Biochemist: The target is a DUF1854 domain-containing protein from Oscillospiraceae: MNDIHLLDPAELFFSLDENGIVSLRYEGKDYAPVQLIRLFPFRAKDEYIAVRVDKEEIGIIEKLSSLPADQQKLLNDYLSYKYFIPQIQKVDKVEEKLGYVYMDIHTLMGDKTICIADASTNVRQIKEDYITIIDVQGNRYYLNGLEGLEKKTRRIIELYL

The starting design is a 63-residue minibinder: SNEYAPDIGFFLNFVATEERREFREEVGEDPSEEEREEFEEELGEILTRLFELQLAIVDRIEQ

Folding the sequences together gives this model.
Amino acid sequence: MNDIHLLDPAELFFSLDENGIVSLRYEGKDYAPVQLIRLFPFRAKDEYIAVRVDKEEIGIIEKLSSLPADQQKLLNDYLSYKYFIPQIQKVDKVEEKLGYVYMDIHTLMGDKTICIADASTNVRQIKEDYITIIDVQGNRYYLNGLEGLEKKTRRIIELYL
Amino acid sequence: SNEYAPDIGFFLNFVATEERREFREEVGEDPSEEEREEFEEELGEILTRLFELQLAIVDRIEQ
Repeated sequence: MNDIHLLDPAELFFSLDENGIVSLRYEGKDYAPVQLIRLFPFRAKDEYIAVRVDKEEIGIIEKLSSLPADQQKLLNDYLSYKYFIPQIQKVDKVEEKLGYVYMDIHTLMGDKTICIADASTNVRQIKEDYITIIDVQGNRYYLNGLEGLEKKTRRIIELYL
Repeated sequence: SNEYAPDIGFFLNFVATEERREFREEVGEDPSEEEREEFEEELGEILTRLFELQLAIVDRIEQ
């Protein structure tokens, strides 16, 4: 069925334990561990949050702003951590080998070489100055525009946009 | 044209990646053929349902 099941914000009560496990009490039932999934992480990060437990779809939170302040903070902390994407601050080298793209990147979390398969799929421009990159291990990075890149690197990345 | 299109593409890859990571952590490096097939079927069902939700929501917003 294609019905959207919007949850009643007055009936939602989320809890977070010391290990980062989220639980939910909804309509007299207890659920854990809860998966919270942003359906629109870029355009509407605080709206339409899917709630799932053990392969069961509980429903959708239409707007986080409809919840009490303490519930909003709990959910925002969880989602911000889950959806954190480190920024690429500098790219030293870009090389294409056998259909893979290798990049030597600098981030606040450290420097590393990442490998990107199928760059036309895994290098995406989300908006004007926001480009996401997903490596073969599933790690995510973003570029805040192309202006700070060397010409060669910029040209290579632009081929996939 | 839909301003949510970038979210849809990124979202499906994000969910698939997280589910595969979780599967590897649960069953290890050498899952049985049955475990792999069951996981891929379940992943496909989850991704299909979430994609249907995205489309339905976008349709309501554009009304």

How does it sit?

Structural biologist: With two helices against the target. The first lies along the target's Phe40 to Arg43 loop and reaches Tyr83 and Arg140; the second meets target Ile4, Phe40, Tyr48 and Arg52. Every structure and effect on binding here is computed, not measured. Each variant mutates the incumbent, the best binder design so far.

Biochemist: Take Leu50 to Gln with Ala56 to Gly. Leu50 grazes target Ile37, Leu39, Ala50 and Arg52, and Ala56 rests on target Ile4.

Structural biologist: The variant ranks lower. Gln50 hydrogen-bonds to target Arg52, but Gly56 nearly loses Ile4, and binder Arg49 loses its salt bridge to target Glu57. Glycine may also loosen the helix.

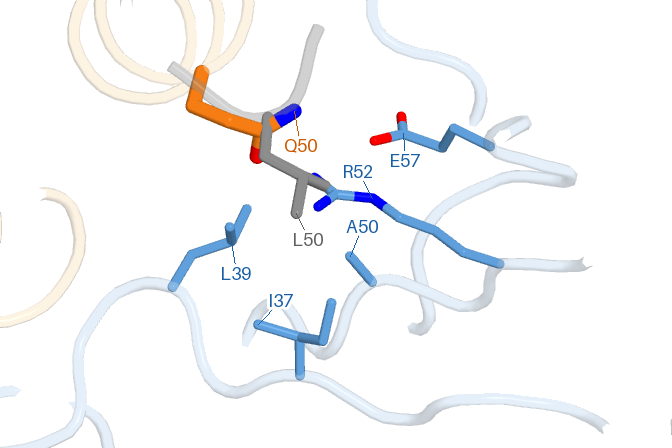
Leu50 to Gln near target Leu39 and Arg52, with the old side chain gray, the new one orange and target residues blue. In every panel, a dashed line is a polar contact in that particular model; the text counts only contacts that most of the models share.

Biochemist: What about Phe10 to Trp and Glu19 to Ala? Phe10 packs against target Pro41, Phe42, Ile85 and Arg140, while Glu19 hydrogen-bonds to target Gln35.

Structural biologist: The ranking hardly moves. Trp10 keeps those neighbors and adds target Tyr83 and Thr132, while Ala19 makes no lasting contact. The site seems to accept a larger aromatic ring.

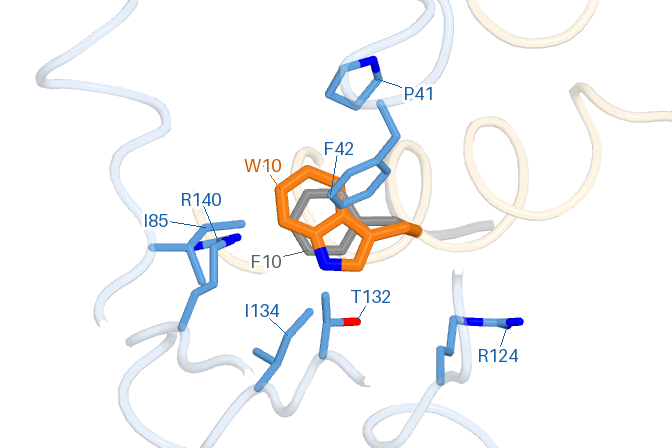
Phe10 to Trp among target Pro41, Phe42, Ile85 and Arg140.

Biochemist: And Phe14 to Met with Arg21 to Lys? Phe14 lies against target Lys82, Tyr83 and Arg140, and Arg21 sits near that arginine's like charge.

Structural biologist: The modelled interaction is about as strong as before. Met14 keeps Tyr83 and Arg140 but loses Lys82; Lys21 only brushes target Gln137 and Asn139. Reduced repulsion might offset reduced packing.

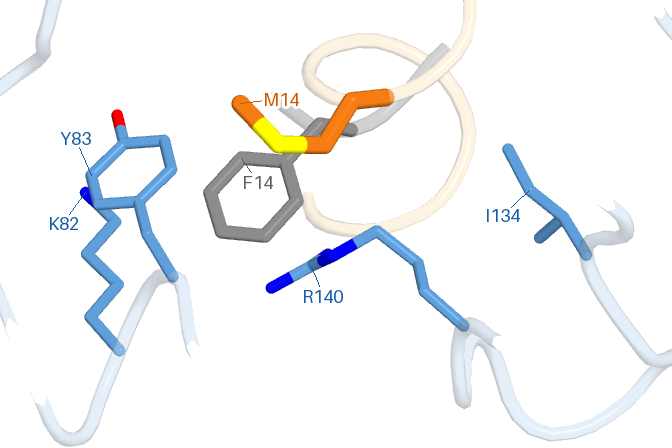
Phe14 to Met beside target Lys82, Tyr83 and Arg140.

Biochemist: Suppose Arg21 to Lys comes with Ile46 to Phe, where the isoleucine touches target Arg52.

Structural biologist: That is a better predicted binder, and it becomes the incumbent. Phe46 covers target Ile37 as well as Arg52, and Lys21 again avoids Arg140. A ring suits that mix of hydrocarbon and flat, charged guanidinium, though either mutation could contribute.

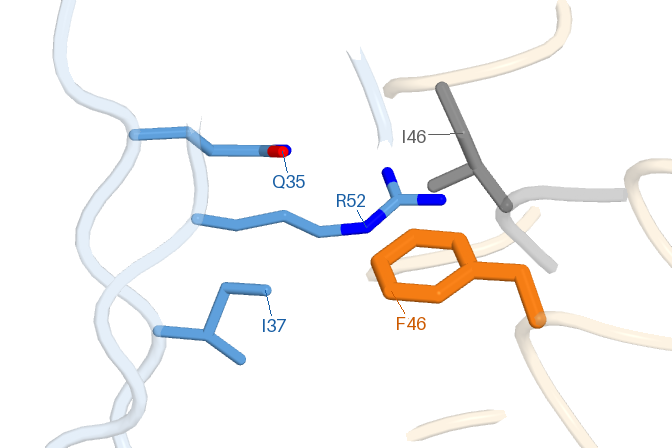
Ile46 to Phe near target Gln35, Ile37 and Arg52.

Biochemist: Next, Asp7 to Thr and Glu18 to Met. Asp7 nestles against the target's Phe40 to Arg43 loop, hydrogen-bonding to the backbone of Phe42 and Arg43. Glu18 forms a salt bridge with target Arg140.

Structural biologist: The modelled interaction gets weaker. Thr7 scarcely reaches Arg43, and Met18 lies against target Lys82 and Arg140 with no charge to pair. Losing the backbone bonds, the salt bridge or both probably explains it.

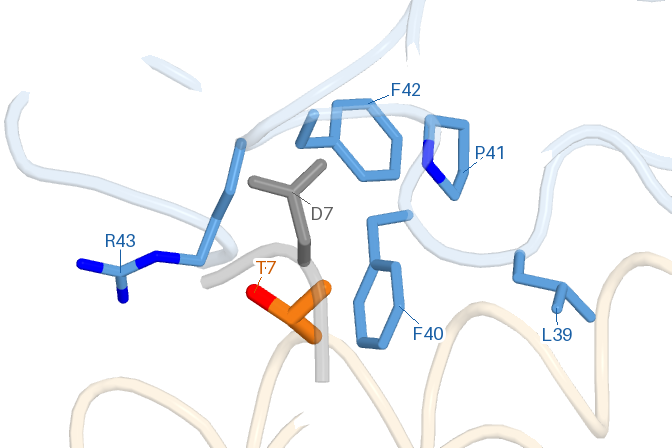
Asp7 to Thr beside target Phe40, Pro41, Phe42 and Arg43.

Biochemist: How about Phe14 to Leu with Arg49 to Lys? Phe14 still meets target Lys82, Tyr83 and Arg140. Arg49 bonds to the backbone of target Asp3 and pairs with target Glu57.

Structural biologist: It ranks far lower. Leu14 keeps the same partners methionine did, while Lys49 holds nothing steadily. That points toward position 49, where arginine's branched tip can bridge sites that lysine may not, although Leu14 could share the cost.

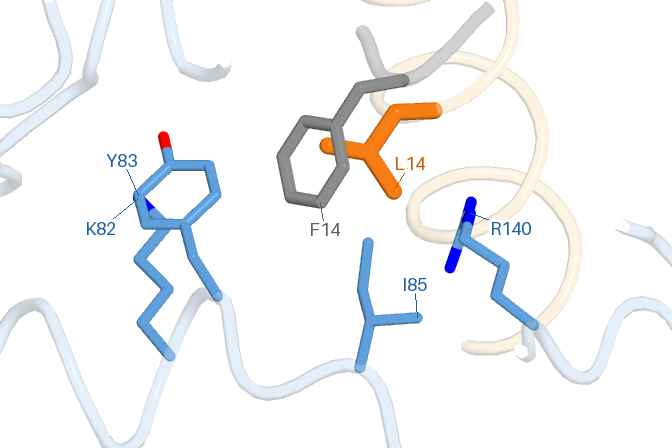
Phe14 to Leu near target Lys82, Tyr83 and Arg140.

Biochemist: Consider Phe10 to Arg and Leu50 to Phe. In the incumbent, Phe10 contacts target Pro41, Phe42, Tyr83 and Ile85, and Leu50 contacts target Ile37.

Structural biologist: This is a much poorer predicted binder. Phe50 adds target Leu39, but Arg10 leaves the pocket and just skims target Ile126. A positive charge probably fits badly in a hydrophobic site bordered by arginines.

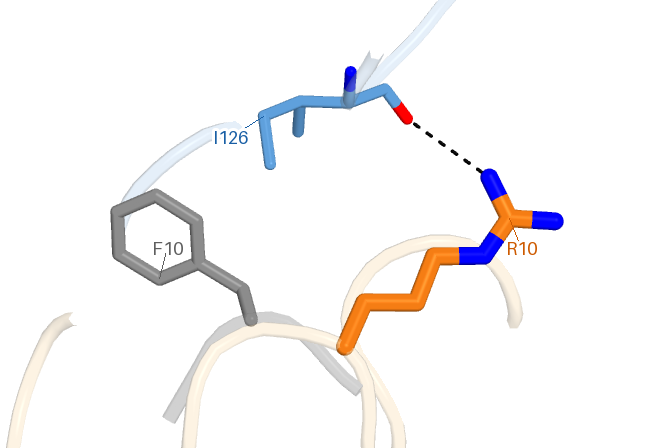
Phe10 to Arg near target Ile126, with the old binder laid onto the new pose.

Biochemist: What of Thr17 to Tyr and Leu53 to Phe? Thr17 touches target Ile134; Leu53 touches target Leu39 and Ile60.

Structural biologist: Together they rank lower. Tyr17 gains no new partner, and Phe53 trades Leu39 for target Glu57. Binder Arg49 ends up near the like charge of target Arg52, so the extra bulk may disturb the neighborhood.

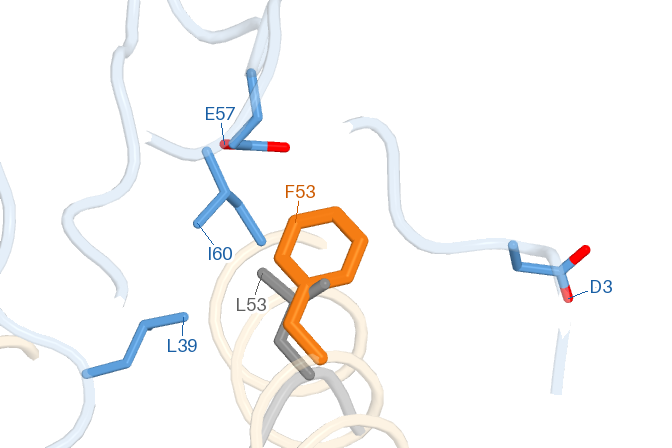
Leu53 to Phe among target Leu39, Glu57 and Ile60.

Biochemist: Then Lys21 to Glu with Ala56 to Val? Lys21 lightly touches target Gln137 through Asn139, and Ala56 sits on target Ile4.

Structural biologist: A poorer predicted binder results. Val56 still meets Ile4, Glu21 finds no stable partner, and binder Glu18 loses its salt bridge to target Arg140. That loss may matter, as may valine's poor fit in helices.

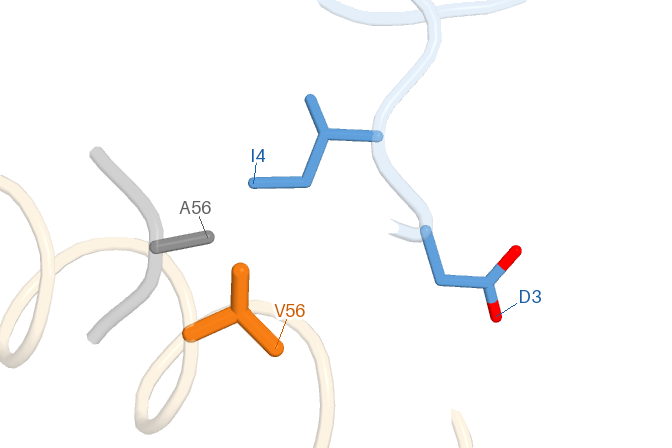
Ala56 to Val beside target Asp3 and Ile4.

Biochemist: Now Glu3 to Pro and Phe46 to Tyr. Glu3 forms a salt bridge with target Arg43, and Phe46 covers target Ile37 and Arg52.

Structural biologist: They weaken the modelled interaction. Pro3 swaps the salt bridge for a backbone hydrogen bond to Arg43, and Tyr46 keeps Arg52 but loses Ile37. The added hydroxyl may pull the ring off that hydrophobic spot.

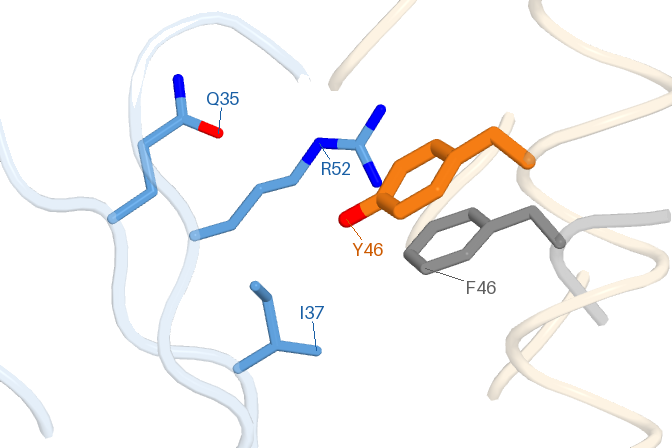
Phe46 to Tyr near target Gln35, Ile37 and Arg52.

Biochemist: What happens with Phe10 to Glu and Asn13 to Thr? Phe10 fills the pocket by target Pro41 and Tyr83, while Asn13 grazes target Arg124, Ile126, Thr132 and Ile134.

Structural biologist: The modelled interaction gets much weaker. Glu10 forms salt bridges with target Arg124 and Arg140 but abandons Pro41, Tyr83 and Ile85; Thr13 hardly touches Arg140. Charge pairing apparently cannot replace the ring's packing.

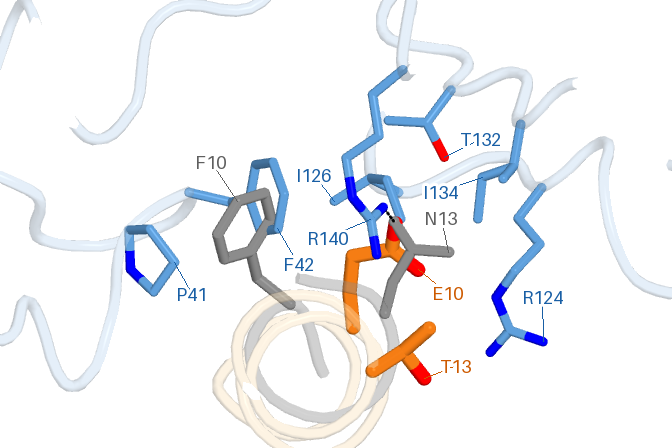
Phe10 to Glu and Asn13 to Thr near target Phe42, Arg124 and Arg140.

Biochemist: And Asp7 to Gln with Phe10 to Val? Asp7 bonds to the target loop's backbone, and Phe10 occupies the adjoining pocket.

Structural biologist: The variant ranks far below the incumbent. Gln7 preserves the backbone bonds, but Val10 shifts toward target Arg124, Ile126 and Thr132, and both lose target Pro41. Valine is probably too small, suggesting that hydrophobicity alone is not enough at position 10.

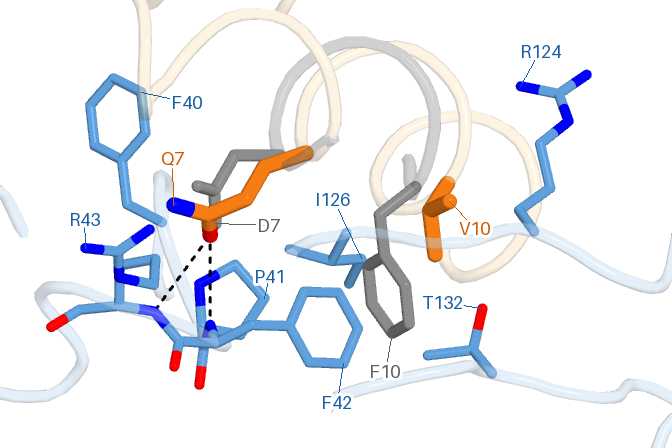
Asp7 to Gln and Phe10 to Val near target Phe42, Arg43 and Ile126, with the old binder laid onto the new pose.

Biochemist: Take Asn13 to Gln and Gln54 to Ala. Asn13 has only glancing contacts around target Thr132. Gln54 packs against target Leu39 and Phe40 and bonds to Leu39's backbone.

Structural biologist: This one ranks higher and takes over as incumbent. Gln13 hydrogen-bonds to Thr132 and lies against target Ile134, whereas Ala54 just brushes Phe40. Glutamine's extra reach is a plausible reason, though the mutations are not separated.

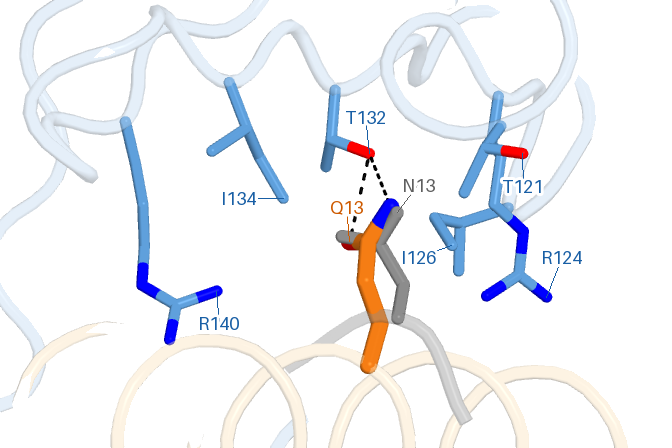
Asn13 to Gln near target Thr132 and Ile134.

Biochemist: How about Phe11 to Thr with Glu41 to Arg? Phe11 rests on target Leu39, and binder Glu41 has no regular contact.

Structural biologist: The modelled interaction gets stronger, and both mutations are carried forward. Thr11 hydrogen-bonds to the backbone of target Arg38 and Leu39, plausibly satisfying polar groups that a phenyl ring cannot. Arg41 stays clear of the target, so contacts do not explain any part it plays.

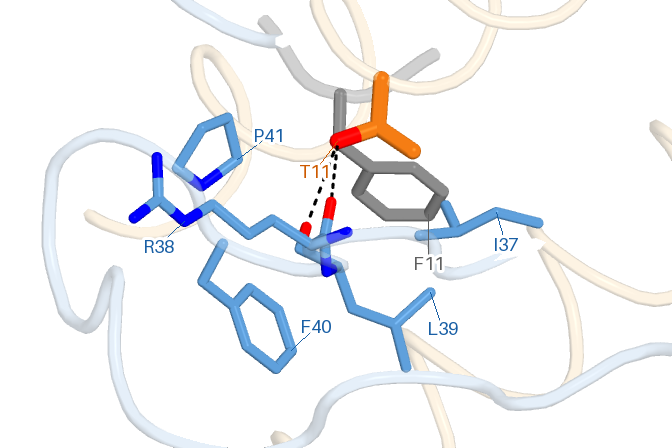
Phe11 to Thr beside target Arg38 and Leu39.

Biochemist: Next, Glu3 to Leu and Phe14 to Pro. Glu3 touches target Arg43 and makes a backbone hydrogen bond with it; Phe14 meets target Lys82, Tyr83 and Arg140.

Structural biologist: It is a far poorer predicted binder, with no reliable placement on the target, so the new contacts are unknown. Proline in mid-helix lacks the amide hydrogen the helix needs and probably distorts it.

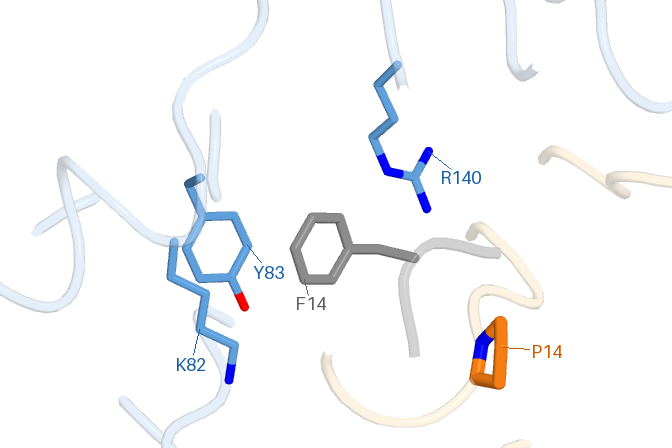
Phe14 to Pro near target Lys82, Tyr83 and Arg140, with the variant laid onto the earlier design's pose.

Biochemist: What about Glu3 to Pro with Gln13 to Leu? Glu3 meets target Arg43. Gln13 now packs against target Ile134 and makes backbone hydrogen bonds with target Thr121 and Arg140.

Structural biologist: It ranks about level with the incumbent. Pro3 still touches Arg43, and Leu13 lies against target Arg124 and Ile134, so packing may replace the hydrogen bonds. Proline's tolerance here hints that Tyr46 caused the earlier drop.

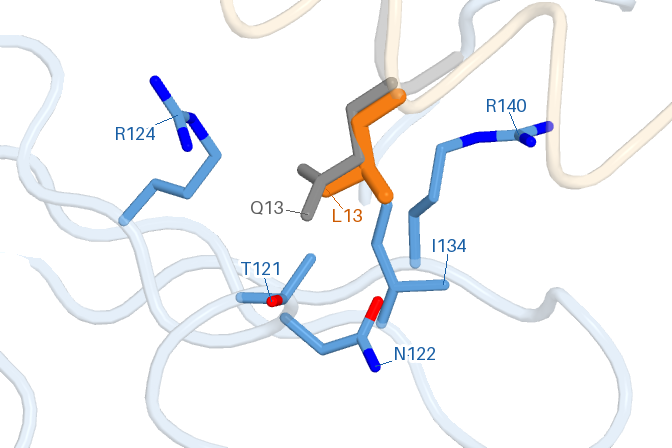
Gln13 to Leu near target Thr121, Arg124 and Ile134.

Biochemist: And Glu3 to Asp with Leu53 to Ile? Their partners are target Arg43 and Ile60, respectively.

Structural biologist: The modelled interaction is essentially unchanged. Asp3 keeps the backbone hydrogen bond and Ile53 keeps Ile60, as such conservative swaps might suggest.

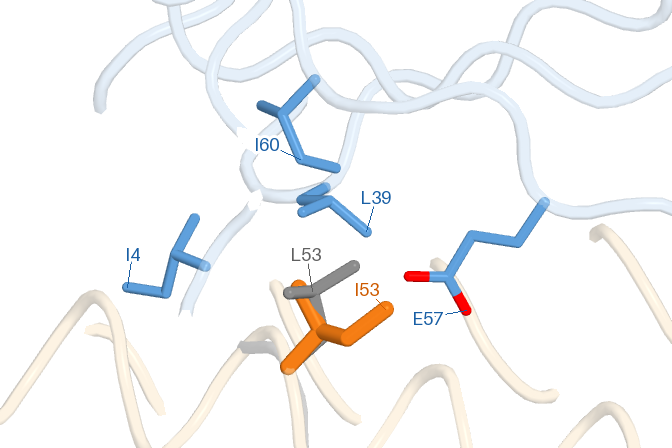
Leu53 to Ile near target Leu39 and Ile60.

Biochemist: Consider Thr11 to Leu and Ala54 to Gln. Thr11 bonds to the backbone of target Arg38 and Leu39, and Ala54 touches target Phe40.

Structural biologist: Neither a better nor a poorer predicted binder emerges, so the incumbent stays. Leu11 packs against target Ile37, Arg38, Leu39 and Pro41, and Gln54 regains its bond to Leu39's backbone. Those gains may balance the loss of threonine's bonds.

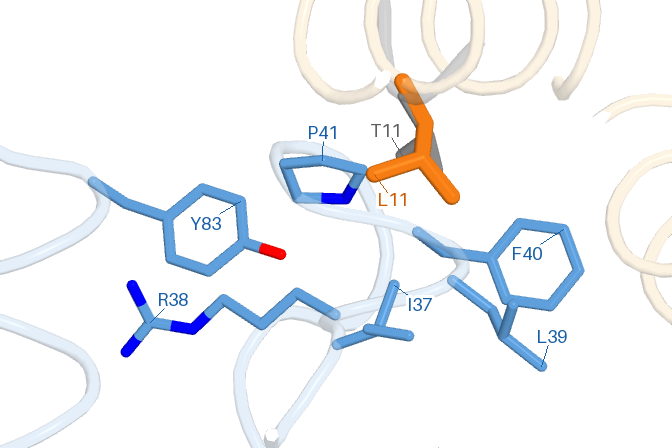
Thr11 to Leu among target Ile37, Arg38, Leu39 and Pro41.

Biochemist: Which design comes out best overall?

Structural biologist: The one carrying Phe11 to Thr, Asn13 to Gln, Arg21 to Lys, Glu41 to Arg, Ile46 to Phe and Gln54 to Ala. It ranks far higher than the start, with a confidently predicted interface: SNEYAPDIGFTLQFVATEERKEFREEVGEDPSEEEREEFERELGEFLTRLFELALAIVDRIEQ

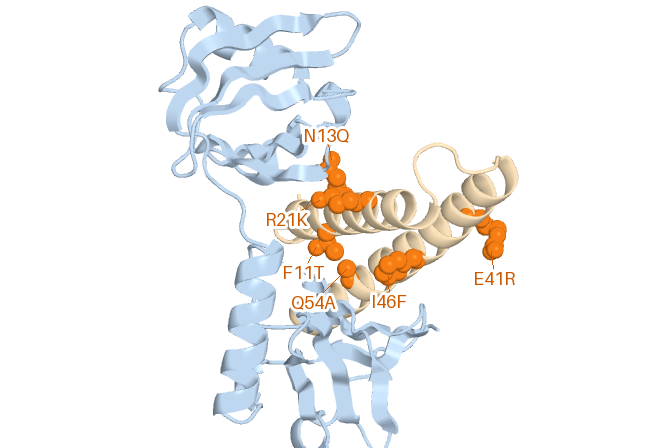
The final complex, with the target pale blue, the binder pale orange and side chains that differ from the start as orange spheres.

Biochemist: So what does this target want from a binder?

Structural biologist: Mutations came in pairs, so single preferences are inferences. On the first helix, the predictions favor an aromatic ring at position 10 against target Pro41, Phe42, Tyr83 and Ile85, and Asp7 bonded to the neighboring loop's backbone. They also favor Thr or Leu at 11, Gln or Leu at 13, Phe or perhaps Met at 14, and Glu18 near target Lys82 and Arg140.

On the second helix, they favor Phe46 over target Ile37 and Arg52, Arg49 bridging target Asp3 and Glu57, Leu or Ile at 53, and Ala56 against target Ile4. Binder Ile57, Val58 and Ile61, never varied, cover target Phe40 and Tyr48. Position 3 looks tolerant. The predictions disfavor charged or small residues at 10, proline inside the first helix, lysine at 49, and probably tyrosine at 46 or a bulky ring at 53.